Q: Which surface of the target does this antibody Fv cover?

A: The target is the molybdopterin synthase sulfur carrier subunit from Alphaproteobacteria. The Fv covers hydrophobic strands, an adjoining helix bearing a tryptophan and charged residues, and the C-terminal tail. All structures and binding effects here are computed, not measured.

Q: Here is the target: MITCVYFAWVREGIGCESETIAPPADCTSLADIIHWLKGQSPGHHRVLADPSALRFAINLDHATLESPIREGDELAIFPPITGG

And the starting Fv: VH: EVQLVQSGAEVKKPGESLRISCKGSGYEFNLLEIEWVRQMPGKGLEWMGDIITVLGLTTYSPSFQGHVTISADKSISTAYLQWSSLKASDTAMYYCARADVEDDKPEEYWGQGTLVTVSS VL: DIVMTQTPLSLPVTPGEPASISCKSSQSLALAGSGDNPLTWYLQKPGQSPQLLIYWASTRVSGVPDRFSGSGSGTDFTLKISRVEAEDVGVYYCQNVYSIPYTFGQGTKLEIK

A model of the two together, with the target as the first chain:
Amino acid sequence: MITCVYFAWVREGIGCESETIAPPADCTSLADIIHWLKGQSPGHHRVLADPSALRFAINLDHATLESPIREGDELAIFPPITGG
Amino acid sequence: EVQLVQSGAEVKKPGESLRISCKGSGYEFNLLEIEWVRQMPGKGLEWMGDIITVLGLTTYSPSFQGHVTISADKSISTAYLQWSSLKASDTAMYYCARADVEDDKPEEYWGQGTLVTVSS
Amino acid sequence: DIVMTQTPLSLPVTPGEPASISCKSSQSLALAGSGDNPLTWYLQKPGQSPQLLIYWASTRVSGVPDRFSGSGSGTDFTLKISRVEAEDVGVYYCQNVYSIPYTFGQGTKLEIK
């Protein structure tokens, strides 16, 4: 089980601020998880369509699509930070 | 029925420290995220930053980075905004806010505001 | 930072007349995948905290009267009130919620003249 937390337009598009997911056992990277999540609803597909436009954290650490993800991890998905 | 209740008005002098609070309440309230917004007298709203309470993750507007500290105590559903050394330009109304989604629709809850006055 | 520019800053209106507020962003707010625009409108009535009116540029929050409508995309957004009522008095803000920092426009003060 992985806990997901969503912010701003990610939250609004998906329709919940958090959820617990049980992805297939072969989803071992964040990229695998995002791909699987896109298929869960039209809302997920809508906001996760271009993952390069998003920021991720796993257990409070910045993450990339290549980052490993494990049972019990907490995944945060939120909007990008605009350069100043 | 969610409410955000902020601490009372403060009158301070430049150089003093201050911490103000924003406490969430309501049946089955879960404080996941708190944002802070400044409104200087007669001026508009300014987004200061937020905290994701379950993750302890904070982000700041560049204008406030290093000047304020945002924190939370999840055990009492309370977020904090803190200055180590106040300036006269910190005189403002400070709001906390929480965004939520209920029945697939956005909801927002705003605190009543905390007036901070900093004068010599 | 994305700069949000509102016009006008002051908007006196006769009751029953329409009102229109412009909000322009310094960068496109359109999401690459969907084309949706994370742009929020608020009303702050005198002496009150801000209240959410419209999200995703055009979607009214539950309970917001039909006389309020939002439109626009990319960098140009508009809030319209088809028939202004006395209760609509206050300051209207647009907010970029596309990317951090979630910057506000300067506000448009709507008054009954």
């Amino acid at each position: 089980m992985i806990t997901c937390v969503y912010f701003a337009w990610v939250r609004e598009g998906i329709g919940c601020e958090s959820e617990t997911i049980a992805p297939p056992a072969d989803c071992t990277s964040l990229a695998d998880i995002i791909h699987w999540l896109k298929g869960q609803s039209p809302g997920h597909h809508r906001v996760l369509a271009d993952p390069s436009a998003l920021r991720f954290a796993i257990n409070l650490d910045h993450a990339t699509l290549e980052s490993p993800i494990r049972e019990g991890d907490e995944l945060a998905i939120f909007p990008p930070i605009t350069g100043g | 029925e969610v409410q955000l209740v902020q601490s009372g008005a403060e009158v301070k002098k430049p150089g003093e420290s201050l911490r103000i609070s924003c406490k969430g309440s309501g049946y089955e309230f879960n404080l996941l995220e708190i944002e802070w917004v400044r409104q200087m007298p007669g001026k508009g709203l300014e987004w200061m930053g937020d905290i994701i309470t379950v993750l302890g993750l904070t982000t700041y507007s560049p204008s406030f980075q290093g000047h304020v500290t945002i924190s939370a105590d999840k055990s009492i559903s309370t977020a904090y905004l803190q200055w180590s050394s106040l300036k006269a330009s910190d005189t403002a109304m400070y709001y906390c806010a929480r965004a939520d989604v209920e029945d697939d629709k956005p909801e927002e809850y705003w605190g009543q505001g905390t007036l901070v006055t900093v004068s010599s | 930072d994305i700069v949000m520019t509102q016009t006008p800053l002051s908007l006196p209106v006769t009751p029953g007349e329409p009102a229109s507020i412009s909000c322009k962003s310094s960068q496109s707010l359109a999401l690459a995948g969907s084309g949706d625009n994370p742009l929020t409108w608020y009303l702050q009535k005198p002496g009150q905290s801000p209240q959410l009116l419209i999200y995703w540029a055009s979607t009214r929050v539950s309970g917001v009267p039909d006389r309020f409508s939002g439109s626009g995309s990319g960098t140009d957004f508009t809030l319209k009130i088809s028939r202004v009522e006395a209760e609509d008095v206050g300051v209207y803000y647009c907010q970029n919620v596309y990317s951090i920092p979630y910057t506000f426009g300067q506000g448009t003060k709507l008054e009954i003249k």

How are residues named?

A: Numbering runs sequentially along each chain. H: and L: mark the heavy and light chains, and target residues have no prefix. Each candidate is compared with the template, the best design so far.

Q: What do L:P38T, L:Y98V and L:Y102L do?

A: Predicted binding is weaker, with no reliable pose. In the template, L:P38 packs against W9, L:Y98 makes a backbone hydrogen bond to it, and L:Y102 touches A8 and P79. Replacing these rings may loosen the fit.

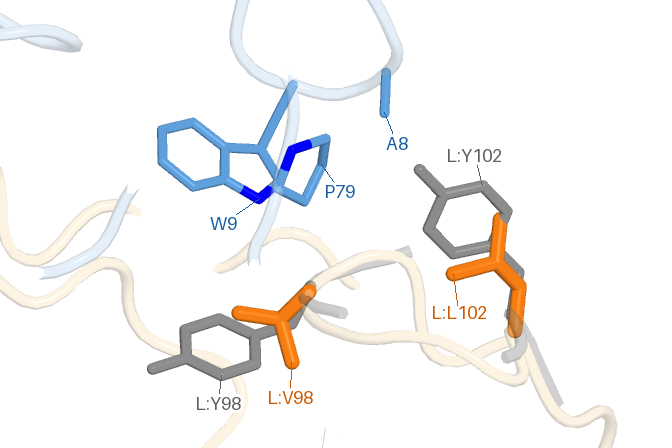
L:Y102L and L:Y98V overlaid on the earlier pose near A8, W9 and P79, with old side chains gray, new ones orange and target residues blue. Here and below, any dashes link polar atoms that lie close in one sampled model; some don't hold up in repeat predictions, and the text doesn't count them.

Q: And H:E33D, L:G33S and L:I100W?

A: They are expected to reduce affinity, and the pose becomes uncertain. Aspartate may be too short for H:E33's salt bridge to R11, and tryptophan too bulky where L:I100 lies against I81. L:G33 only grazes A49 and D50.

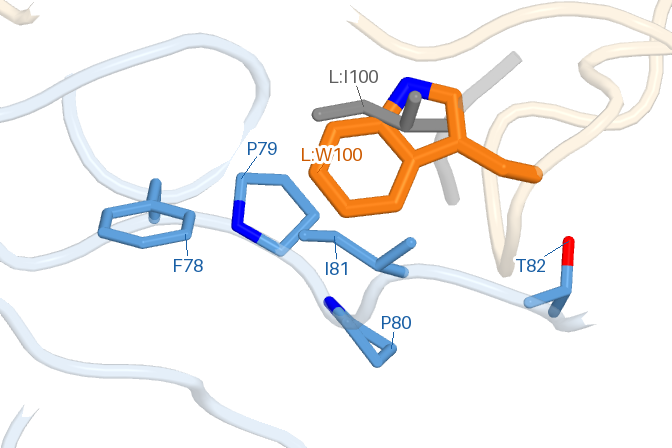
L:I100W beside P80, I81 and T82.

Q: What about L:D36L, L:Y55E and L:Y98G?

A: Computed binding goes down, without a dependable pose. Leucine cannot keep L:D36's salt bridge to R46, and glycine may leave a gap near W9. L:Y55 has no steady contact in this template.

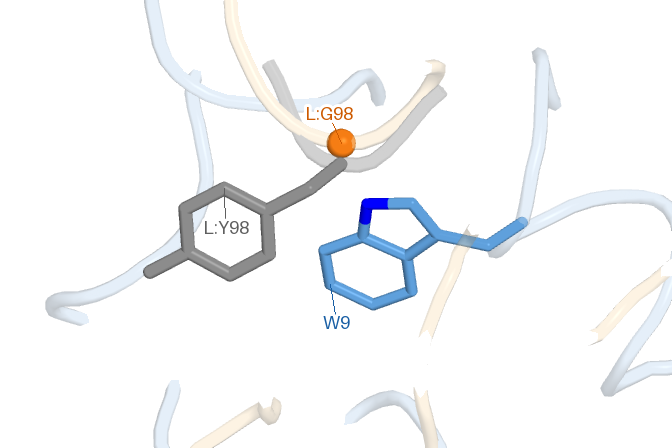
L:Y98G overlaid on the earlier pose near W9.

Q: What does H:D104N do alone?

A: It is predicted to stabilize the complex and becomes the template. The aspartate only brushes G15, whereas asparagine packs against it, and L:S34 gains contact with R46. A neutral amide may sit more easily near the acidic E12 and E17.

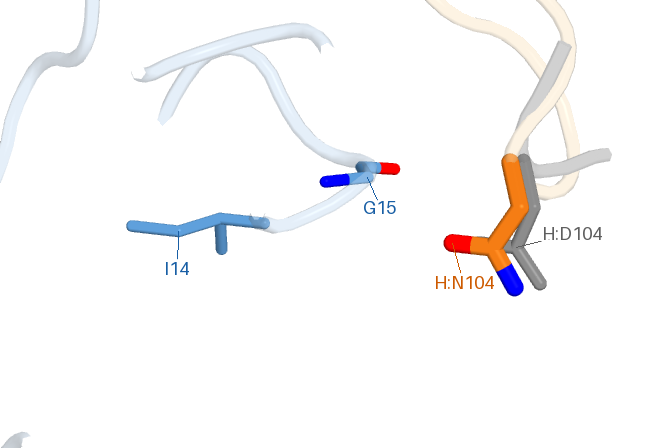
H:D104N beside I14 and G15.

Q: How about H:I52M, H:T59P and H:A99E?

A: They bring a predicted gain and all carry forward. H:M52 keeps the contact with F7, and H:P59 newly reaches I81. H:E99 forms a salt bridge to R11, which alanine only skims, though it also nears the like-charged E12. The additions apparently outweigh losses such as L:S99's hydrogen bond to T82, but no mutation can be singled out.

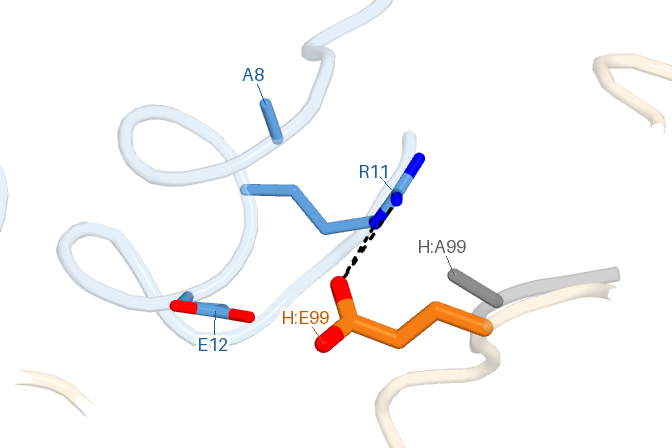
H:A99E beside A8, R11 and E12.

Q: What happens with H:R98V, H:P106R and L:Y98F?

A: Predicted binding is weaker. H:R106 gains a salt bridge to E12, but H:V98 gives up the one to E17, and L:F98 loses the backbone hydrogen bond to W9. The new charge pair seems insufficient compensation.

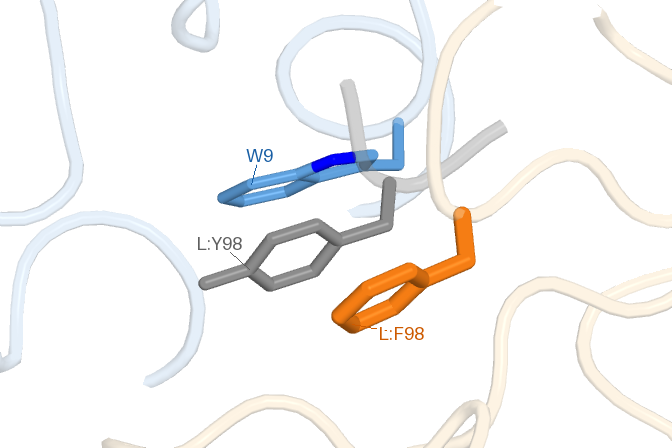
L:Y98F beside W9.

Q: And H:L32P by itself?

A: Computed binding is essentially unchanged, so the template stays. Proline gives up leucine's packing on E17, while H:V101 and H:D103 gain backbone hydrogen bonds to E17 and G15, perhaps offsetting the loss.

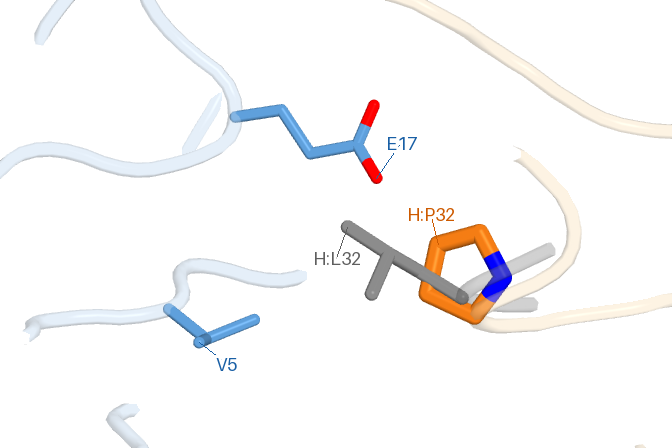
H:L32P beside V5 and E17.

Q: What about H:V101L, L:D36S and L:Y55P?

A: The predicted loss is large, and no trustworthy pose emerges. H:V101 nestles against R11, G15 and C16, where leucine may not fit. Serine removes the charge facing R46, and proline replaces a tyrosine that now packs on E12.

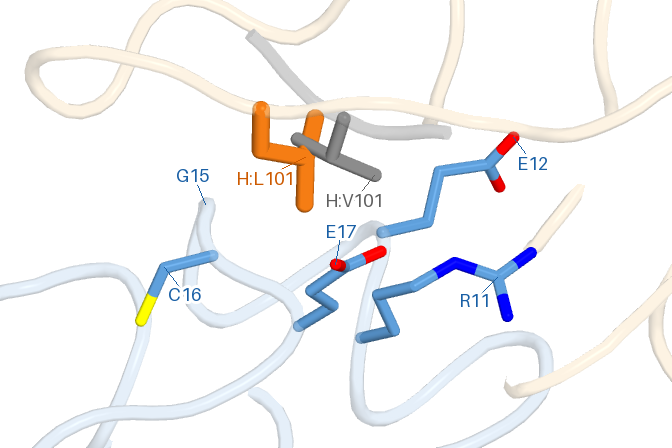
H:V101L beside R11, E12, G15, C16 and E17.

Q: How do H:E33Q, H:V54L and H:E99V fare?

A: They are predicted to destabilize the complex. H:Q33 hydrogen-bonds to R11 and the A8 backbone, and H:L54 extends from V5 to F7 and E74. However, both salt bridges to R11 disappear, a plausible cost, as does L:W56's hydrogen bond to E12.

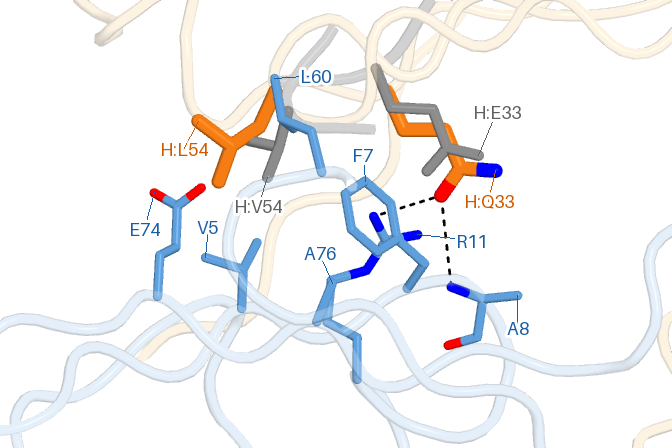
H:V54L and H:E33Q near V5, F7, A8, R11 and E74.

Q: And H:P59A, H:E99F and L:S99D?

A: Computed binding goes down. H:F99 packs on R11 and E12 and makes a backbone hydrogen bond to R11, but cannot pair with its charge. H:A59 and L:D99 largely let go of I81 and P80, respectively.

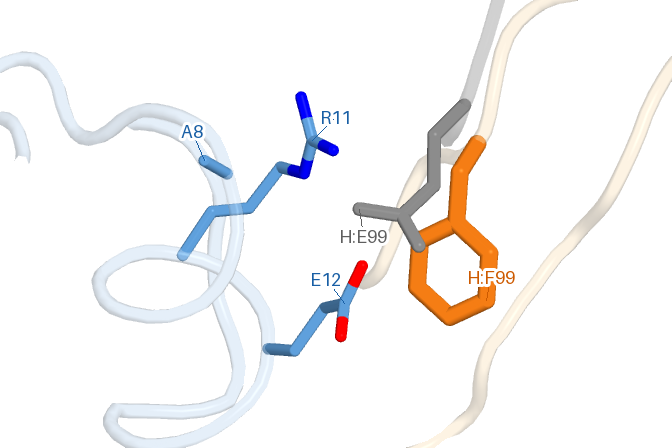
H:E99F beside A8, R11 and E12.

Q: What do H:E33L, H:M52F and L:P38W do?

A: They are expected to reduce affinity sharply, leaving the pose unresolved. Leucine offers R11 no polar partner, and the larger rings may crowd F7 and W9, where H:M52 and L:P38 already pack.

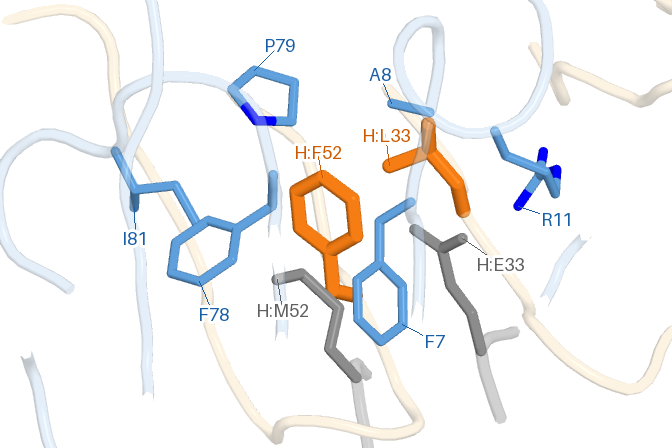
H:M52F and H:E33L near F7, A8 and R11.

Q: What about H:R98Y, H:E99L and L:Y102R?

A: The result is a predicted loss. H:Y98 still hydrogen-bonds to E17 and H:L99 still packs on R11 and E12, but both salt bridges are gone, suggesting that charge matters here. L:R102, like the tyrosine, makes little contact.

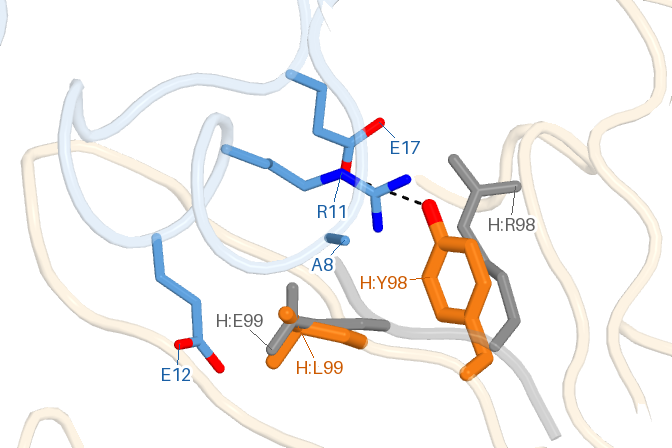
H:E99L and H:R98Y near R11, E12 and E17.

Q: And L:Y102I alone?

A: Predicted binding is about the same, and the template stays. Tyrosine only grazes A8 and P79 by now, so losing that touch appears cheap, even with L:W56's hydrogen bond to E12 and L:S99's contact with P80 also gone.

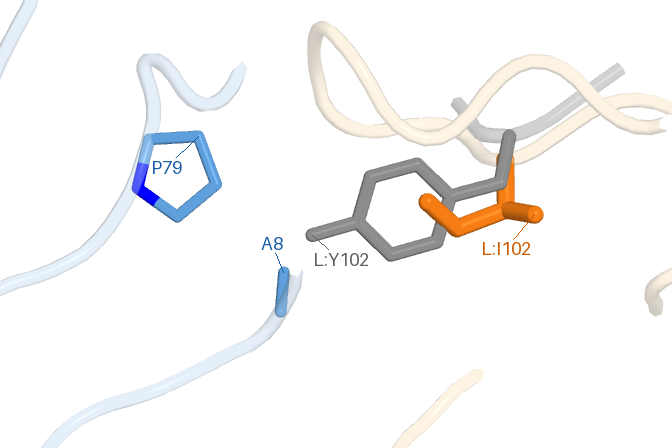
L:Y102I near A8 and P79.

Q: How about H:D100E, L:Y98L and L:S99V?

A: Computed binding goes up, making this the template. H:E100 remains near the like-charged E17, L:L98 keeps the backbone hydrogen bond to W9, and L:V99 loses P80, so their own contacts don't explain it. H:V101 may help by adding packing on E12 and a backbone hydrogen bond to E17.

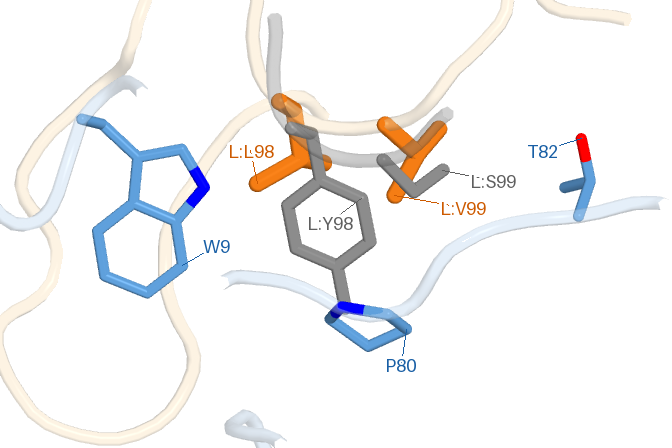
L:Y98L and L:S99V near W9, P80 and T82.

Q: What happens with H:E99W, H:D103H and L:L31I?

A: They are predicted to destabilize the complex. Tryptophan packs on R11 and E12 but forfeits the salt bridge. Backbone hydrogen bonds from position H:103 to G15 and H:V101 to E17 vanish too, while L:I31 keeps the W9 contact.

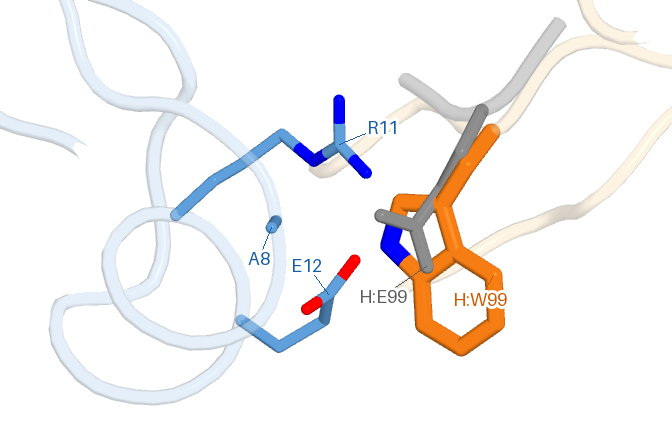
H:E99W beside A8, R11 and E12.

Q: And H:D103W, L:L31F and L:Y55A?

A: Predicted binding is much weaker, with no credible pose. Large rings may disturb H:D103's backbone bond to G15 and L:L31's fit against W9, while alanine removes the ring resting on E12.

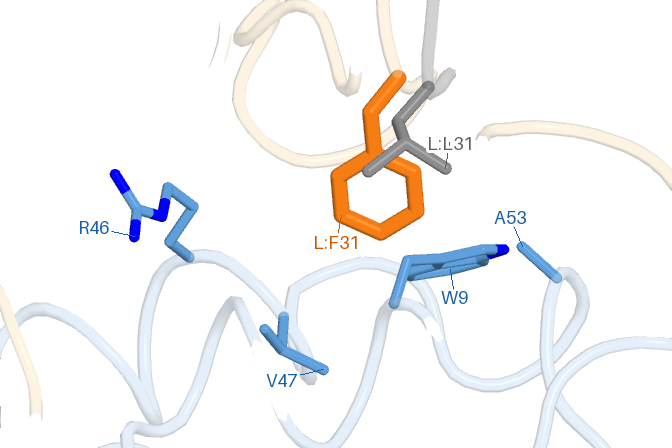
L:L31F near W9, R46 and V47.

Q: What do H:E33Q, H:V54F and L:P38I do?

A: They are expected to enhance affinity and are kept. H:F54 spreads across V5, F7, L60 and E74, a patch valine hardly reaches in this template. H:Q33 trades its salt bridge for hydrogen bonds to R11 and the A8 backbone, and L:I38 maintains packing on W9, although L:W56 and L:L98 lose their hold there. Unlike in the earlier H:E33Q candidate, H:E99 remains to pair with R11, which may help explain the different outcome.

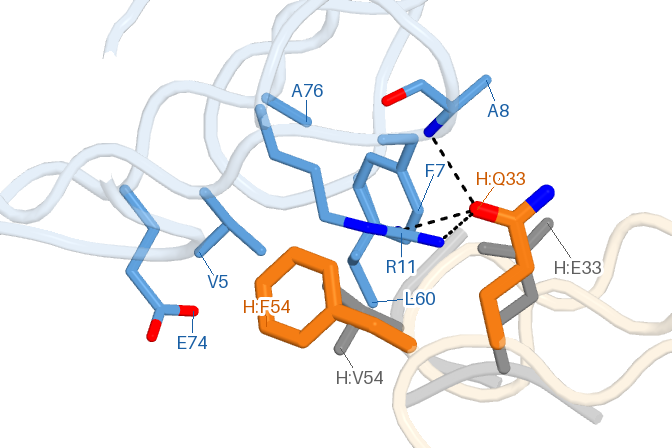
H:V54F and H:E33Q near V5, F7, A8, R11, L60 and E74.

Q: Which design is best overall?

A: That last candidate, with a confidently modelled interface and far stronger predicted binding than the start: VH: EVQLVQSGAEVKKPGESLRISCKGSGYEFNLLQIEWVRQMPGKGLEWMGDIMTFLGLTPYSPSFQGHVTISADKSISTAYLQWSSLKASDTAMYYCAREEVEDNKPEEYWGQGTLVTVSS VL: DIVMTQTPLSLPVTPGEPASISCKSSQSLALAGSGDNILTWYLQKPGQSPQLLIYWASTRVSGVPDRFSGSGSGTDFTLKISRVEAEDVGVYYCQNVLVIPYTFGQGTKLEIK

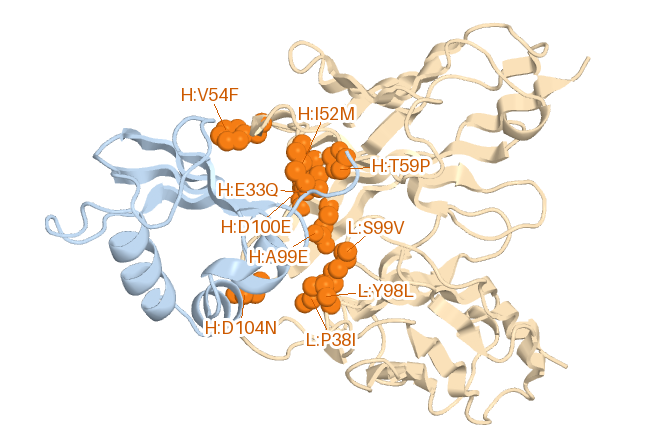
The final complex, with the target pale blue, the binder pale orange and side chains that differ from the start as orange spheres.

Q: What does this target want from a binder?

A: The predictions favor hydrophobic cover over V5, F7, L60, F78 and I81, supplied by an aromatic H:F54 alongside H:L32, H:M52, H:L55, H:L57, H:P59 and L:I100. W9 suits moderate aliphatic partners at L:31 and L:38.

They also favor complementary charges: H:E99 for R11, backed by a polar H:Q33, then H:R98 for E17 and L:D36 for R46. Around G15, a compact H:V101, H:D103 and a neutral H:N104 fit along the target backbone, while the rings of L:Y55 and L:W56 rest on E12.

They disfavor hydrophobic replacements for those charged partners, loss of L:Y55, and bulky rings at H:52, H:103, L:31, L:38 or L:100. Apart from H:D104N, these preferences rest on combined mutations and modelled contacts, so each position's share remains an inference.